Target, the quinol monooxygenase YgiN from Pseudonocardia endophytica: MVARYRTAPADADDVARLLVDYAPQVRDEPGCVSFVAARSPDDPASFVLLEHYRDQSAFDQHVNSEHYAAVARDKIRPLLTERAVEFYDTVE

Starting nanobody: QVQLVETGGGLVQAGGSLRLSCATSGFISRYLIMGWYRQAPGKERELVASIFRFGSTNYADSVKGRFTISRDNAKNTISLEMNSLKPDDTAVYYCNIDDLGSVDTDNWGQGTQVTVSS

Co-folded model of the target and the binder:
Amino acid sequence: MVARYRTAPADADDVARLLVDYAPQVRDEPGCVSFVAARSPDDPASFVLLEHYRDQSAFDQHVNSEHYAAVARDKIRPLLTERAVEFYDTVE
Amino acid sequence: QVQLVETGGGLVQAGGSLRLSCATSGFISRYLIMGWYRQAPGKERELVASIFRFGSTNYADSVKGRFTISRDNAKNTISLEMNSLKPDDTAVYYCNIDDLGSVDTDNWGQGTQVTVSS
């Protein structure tokens, strides 16, 4: 899964800090293969999240997690001006 | 803007069954979380059941074993099958989409009234 975030410029540092706090909690999920949050050096209000879950059930459990609700939904999402999510299957 | 239309409500005697349906203008296969909610007079709206993008489900304790949420991607509908209905289930029922891949998910339909008589 690829998620793309945009913030107001004033909120970008707060979202970066929230992602630093959030990423280890996602990585601790049994179904999480990898989770990388990255911030654009040319546009500091732009972020991409590269997320890999073992299967579809693992992704549903990620969205159902307490940390998804407490951090991603309740703290990060209110600071976003844009959010897009795209799903991919690995080619291997 | 996603539009939501609830149908299937009505008057039923206790112990009876109803099936609610939610039609949406968007593709339900793209939503992360979809749910049924209810609001009784003088009470807050409460979550009844959720279905996740890949088919996982959650239920409120008060409806577990009696209600079943499902979806049909081909018909682009979300359903709530309600069995063993009780007077306490009387409410306006709403469907909603909690996560559309956007920052604004506060989309509510008109709801459908369910009335369970003793």

The site combined a target helix bearing Q56, F59, D60, V63 and N64 with a neighbouring stretch of strand and loop from L80 to F87. At the start, the binder's CDR2 lay against the helix, CDR1 touched target F59, V63 and F87, and CDR3 reached target L80, E82 and R83.

All structures were predicted, and every binding outcome was computed from them rather than measured. Each trial made substitutions in the best binder so far, called the template. Numbering is sequential along each chain and follows no antibody scheme.

In the first trial, N58G/S102T was predicted to associate less readily than the template. Binder N58 in CDR2 had hydrogen-bonded to target N64, while S102 in CDR3 only grazed target R83. Glycine has no amide to make that bond, a plausible cost, but the variant could not be placed reliably.

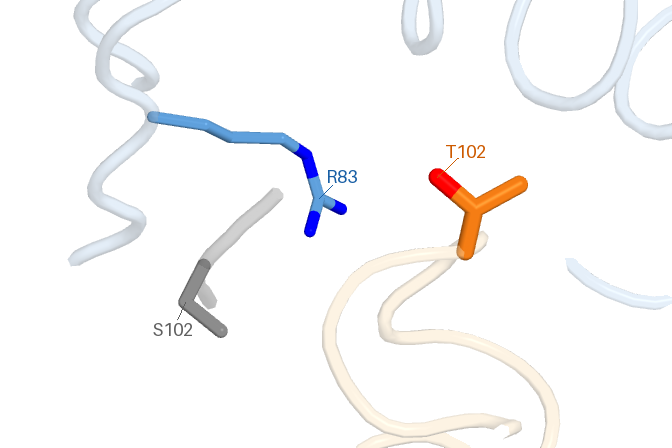
S102T overlaid on the template's pose near target R83, with the old side chain gray, the new one orange and target residues blue. These views use one predicted model apiece and draw its polar contacts as dashes; some don't hold up in repeat predictions, and the text doesn't count them.

R53L/G101D increased predicted affinity and became the template. Leucine at CDR2 position 53 kept arginine's packing on target F87 and added a backbone hydrogen bond to target D60. D101 in CDR3 brushed target R83, A84 and V85, while binder L32 lost touch with F87. Both changes made the binder more negative, which may suit a site containing arginines, but neither was tested alone.

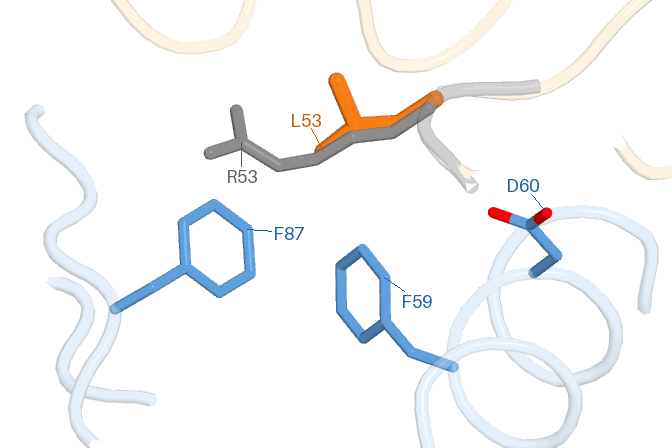
R53L beside target F59, D60 and F87.

With L32Y/L100D, the modelled interaction was strongly disfavoured, and no dependable pose emerged. Binder L32 in CDR1 had packed on target F59 and V63, and L100 in CDR3 on target V85 and F87. A bulky ring and a carboxylate may both have been poor matches for these nonpolar surfaces.

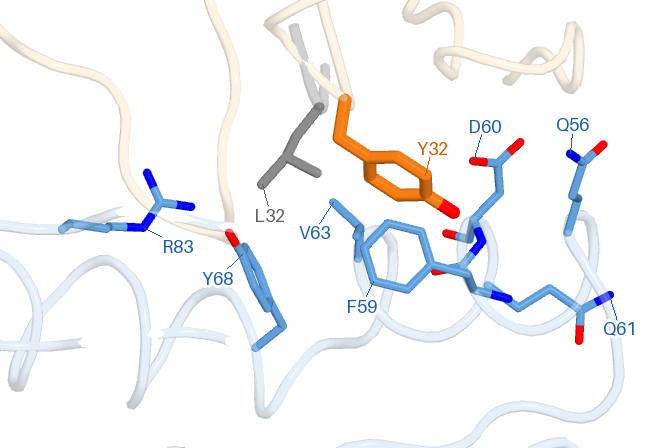
L32Y overlaid on the template's pose near target F59, V63 and Y68.

The computed outcome of L32N/I33L was sharply negative for binding. Binder L33 still packed on target V63 as isoleucine had, but N32 gave up leucine's contacts with target F59 and V63. A polar amide may have been unwelcome beside that greasy patch, though the reshaping at 33 could also have contributed.

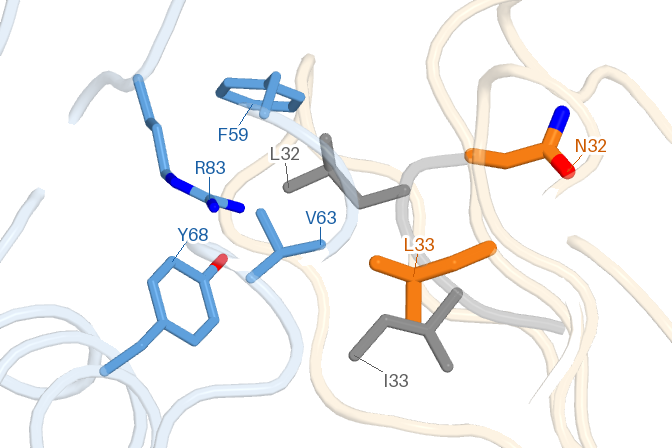
L32N/I33L near target F59, V63, Y68 and R83.

F54L/D99W was expected to associate far less readily than the template and had no reliable pose. Binder F54 had spread across target Q56, F59, D60 and F87, with its backbone bonded to D60, and the backbone of D99 had bonded to target R83. Leucine probably covered less of that surface, and tryptophan may have crowded CDR3.

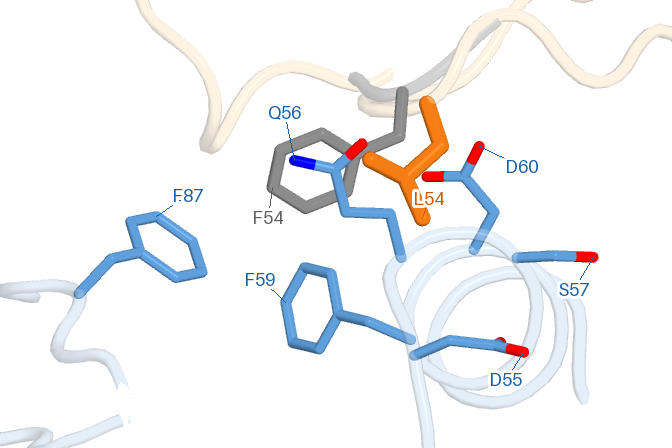
F54L overlaid on the template's pose near target Q56, F59, D60 and F87.

F52W/D99W/V103Y greatly decreased predicted affinity, again leaving the placement uncertain. Binder F52 had rested on target D60, V63 and N64, D99 had bonded to target R83, and V103 had packed on target L80 and E82. All the replacements were larger, so crowding was possible, but its source could not be singled out.

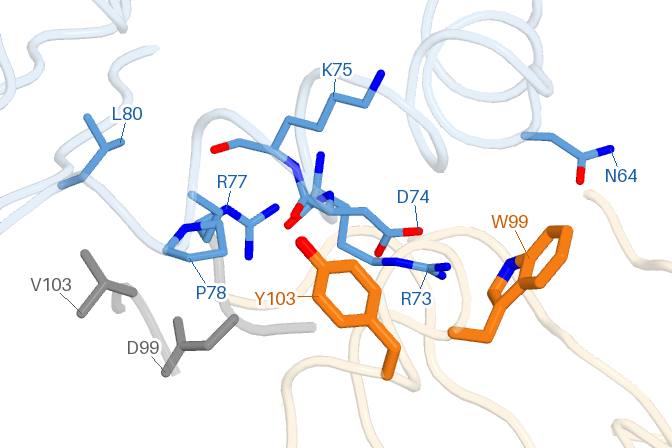
V103Y and D99W overlaid on the template's pose near target R73, R77 and L80.

Under D99Y/L100F, binding was predicted to be disfavoured. Binder Y99 preserved the backbone hydrogen bond to target R83, and F100 packed on target V85 and F87 as leucine had. The unchanged contacts did not explain the decline, although losing an acid near the arginine might have mattered.

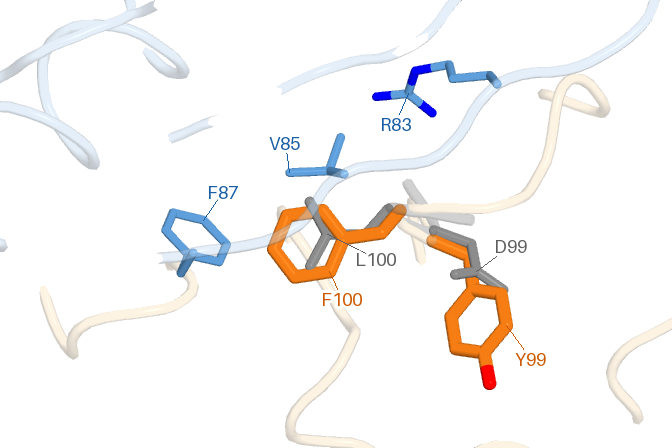
L100F and D99Y beside target R83, V85 and F87.

For F52I/D98Y, the computed result was strongly negative, with no trustworthy pose. Binder D98 in CDR3 had formed salt bridges with target R77 and R83, which neutral tyrosine cannot make. Isoleucine also replaced the flat ring lying on target D60, V63 and N64 with a branched chain. Either change could have unsettled the complex.

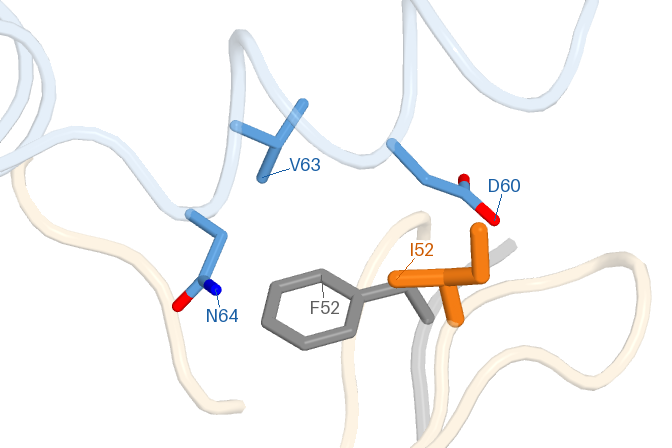
F52I overlaid on the template's pose near target D60, V63 and N64.

D101S/S102Y was modelled as associating less readily than the template. Binder Y102 retained serine's backbone hydrogen bond to target R83, while S101 brushed only R83, where aspartate had also reached target A84 and V85. These small differences explained little, though the lost charge may have contributed.

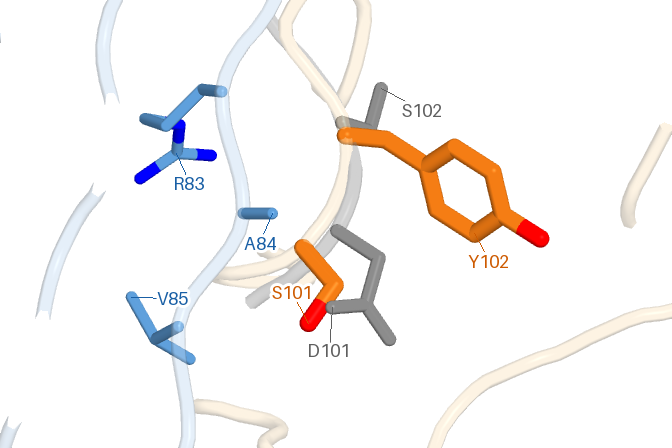
D101S/S102Y beside target R83, A84 and V85.

R30S/L32I roughly matched the template in predicted affinity and was not carried forward. In CDR1, R30 had hydrogen-bonded to the backbone of target V85 and L32 had packed on target F59 and V63, yet neither replacement kept a stable contact. Both interactions therefore seemed dispensable here, suggesting that lost packing alone did not account for the L32N/I33L result.

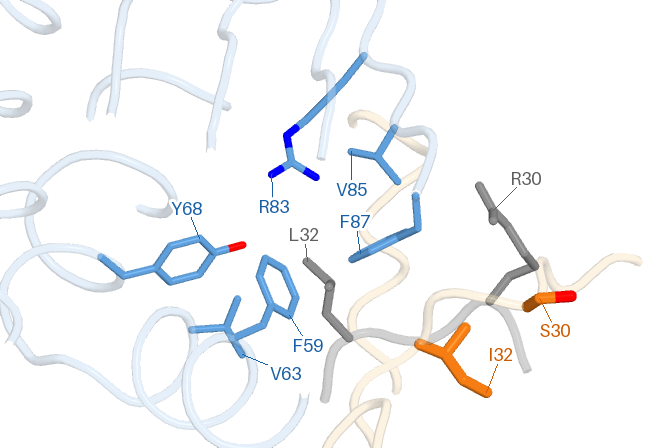
L32I and R30S near target F59, V63, V85 and F87.

With D99E/L100N, the predicted interaction was heavily disfavoured, and the binder found no convincing placement. Glutamate kept the charge of D99, whose backbone had bonded to target R83, whereas asparagine put a polar group where L100 had met target V85 and F87. Together with L32Y/L100D, this hinted that binder position 100 should stay nonpolar.

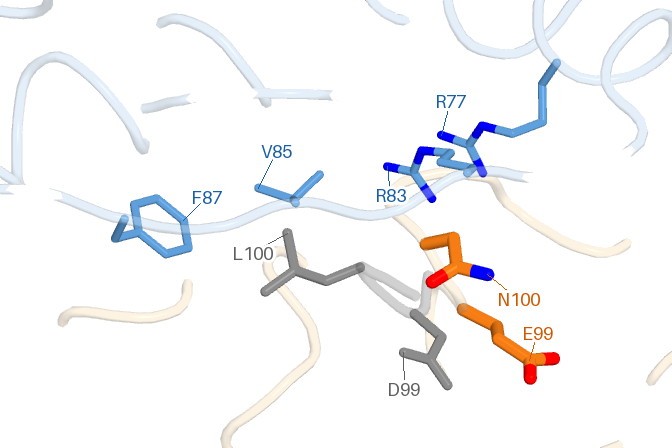
L100N and D99E overlaid on the template's pose near target R83, V85 and F87.

F52G/F54Y came out negative for computed binding. Without its ring, binder position 52 only skimmed target D60, V63 and N64. Y54 kept the packing on target Q56, F59 and D60 and the backbone bond to D60, but no longer met target F87. A new hydrogen bond from binder S50 to target N64 apparently did not repay the lost packing.

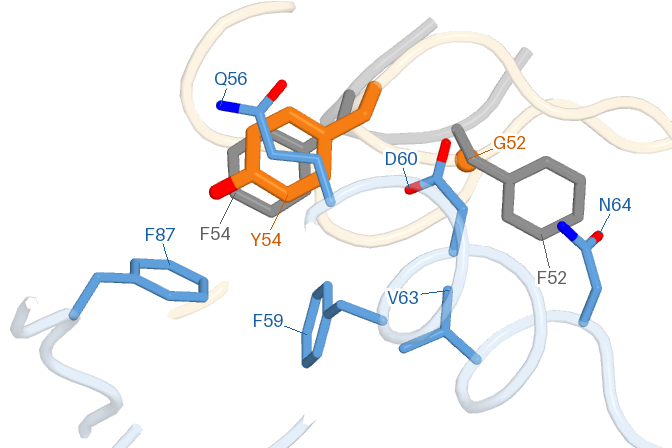
F54Y and F52G beside target Q56, F59, D60, V63, N64 and F87.

S56Y/V103L was predicted to associate more readily and became the template. Binder Y56 gave up serine's side-chain hydrogen bond to target D60, but kept the backbone bond and extended its packing from D60 to target Q61. L103 stayed on target L80 and exchanged E82 for T81 and R83. Broader coverage of the helix, the strand or both may have brought the gain.

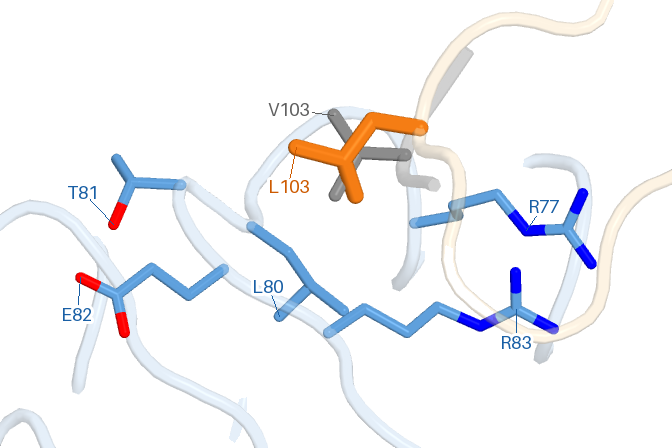
V103L beside target L80, T81, E82 and R83.

D101E/S102L decreased modelled affinity. In this template, binder D101 hydrogen-bonded to the backbone of target V85, whereas the longer glutamate only grazed target R83 and A84. Binder R30 also lost its bond to V85, while L102 kept the backbone bond to R83. Since charge was conserved, side-chain length at 101 may have mattered, as may bulk at 102.

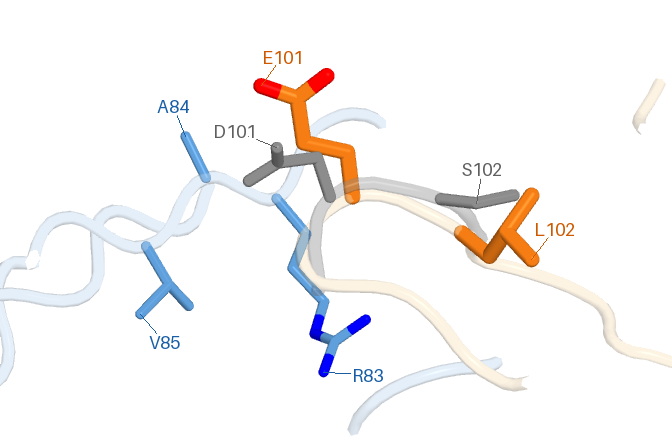
D101E/S102L beside target R83, A84 and V85.

Under F52W/L53N/L103F, binding was expected to be strongly disfavoured, and no pose could be trusted. Binder F52 had packed on target D60, V63 and N64, L53 on F87, and L103 on L80, T81 and R83. The larger rings may have fitted poorly, and asparagine offered little nonpolar surface to F87.

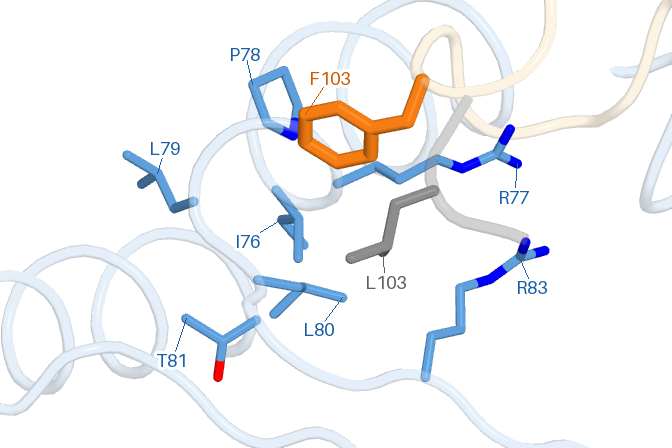
L103F overlaid on the template's pose near target R77, L80, T81 and R83.

The computed outcome of F52Y/L100V/S102T was markedly negative, with the pose unresolved. Binder L100 and S102 had both bonded to target R83 through their backbones, and L100 had packed on target V85 and F87. Side chains that branch close to the backbone might have disturbed this arrangement, or the added hydroxyl at 52 might have sat badly on the helix.

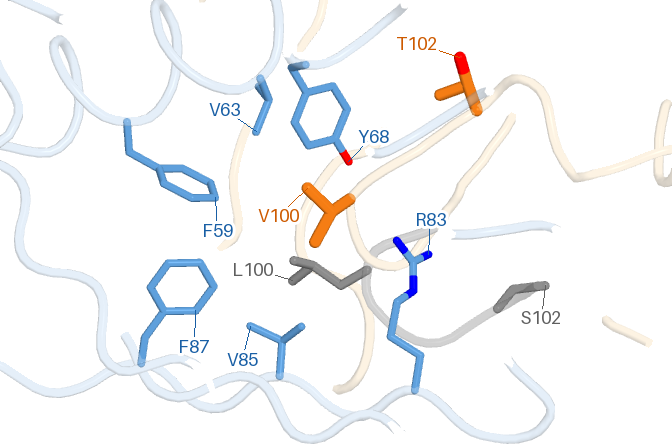
L100V and S102T near target R83, V85 and F87.

R30G/F54Y was predicted to associate much less readily than the template. Binder G30 lost the hydrogen bond to target V85, and Y54 again held target Q56, F59 and D60 while losing F87. Binder L103 gained contact with target E82. The earlier tolerance of R30S pointed toward tyrosine or glycine's flexibility, but the contacts did not explain why the drop exceeded that of F52G/F54Y.

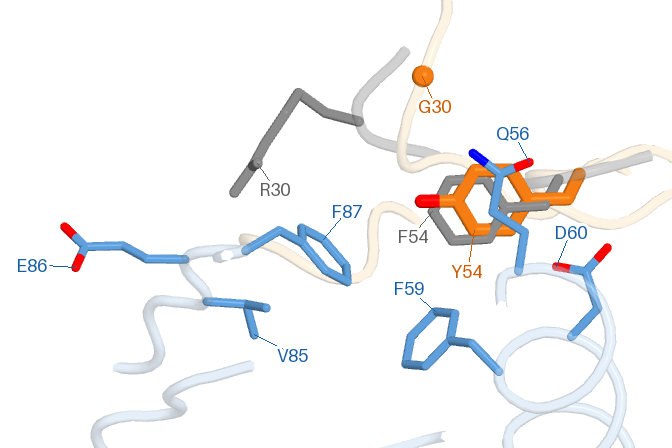
F54Y and R30G near target Q56, F59, D60, V85 and F87.

L100A/L103V/D104R increased predicted affinity and became the template. Binder A100 kept only the packing on target V85, losing F87 and the backbone bond to R83. The restored V103 packed on target L80, E82 and R83, and position 104 made no lasting contact before or after. Elsewhere, binder L32 regained target F87, and D98 gained a hydrogen bond to target Y68 and recovered its salt bridge with R83. The smaller side chains may have let the loops settle differently, though no substitution was isolated.

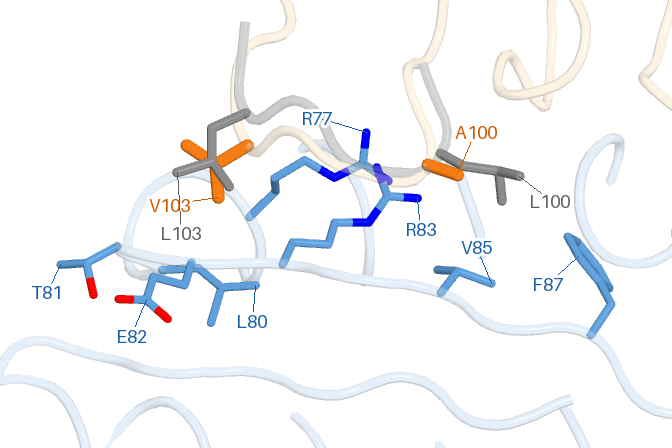
L103V and L100A beside target L80, E82, R83, V85 and F87.

That variant was the best overall, with a confidently modelled interface and far better predicted binding than the start. It carried R53L/S56Y/L100A/G101D/D104R.

Final nanobody: QVQLVETGGGLVQAGGSLRLSCATSGFISRYLIMGWYRQAPGKERELVASIFLFGYTNYADSVKGRFTISRDNAKNTISLEMNSLKPDDTAVYYCNIDDADSVRTDNWGQGTQVTVSS

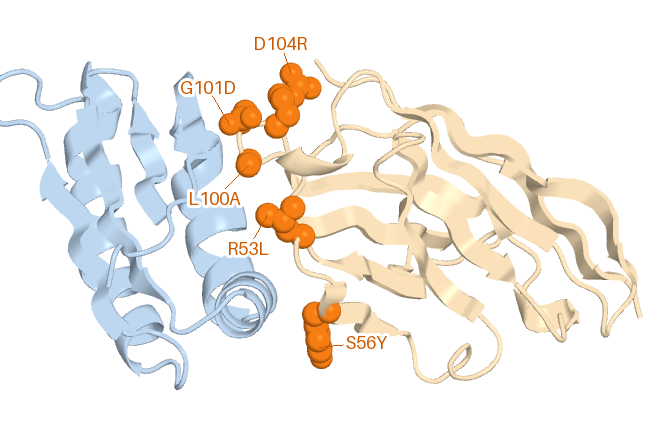
The whole final complex, with the target pale blue, the binder pale orange and side chains that differ from the start as orange spheres.

On the target helix, the predictions favoured phenylalanine at binder 52 over D60, V63 and N64, and at 54 across Q56, F59, D60 and the loop residue F87. Every variant that changed either ring fared worse, although each carried other substitutions. The favoured design also had L53 on target F87, Y56 on D60 and Q61, backbone bonds from 54 through 56 to D60, and N58 bonded to N64. In CDR1, L32 and I33 covered the nonpolar patch around target V63, though isoleucine at 32 and serine at 30 were tolerated together.

Along the target strand, the predictions favoured binder D98 facing R77, R83 and Y68, backbone bonds from D99 and S102 to R83, and aspartate at 101. They also favoured aliphatic side chains: alanine or leucine at 100 against target V85, and valine or leucine at 103 against L80. The changes to avoid, all inferred from combined substitutions, were polar residues at 32 or 100, loss of the CDR3 aspartates at 98, 99 and 101, and aromatic rings from 98 through 103.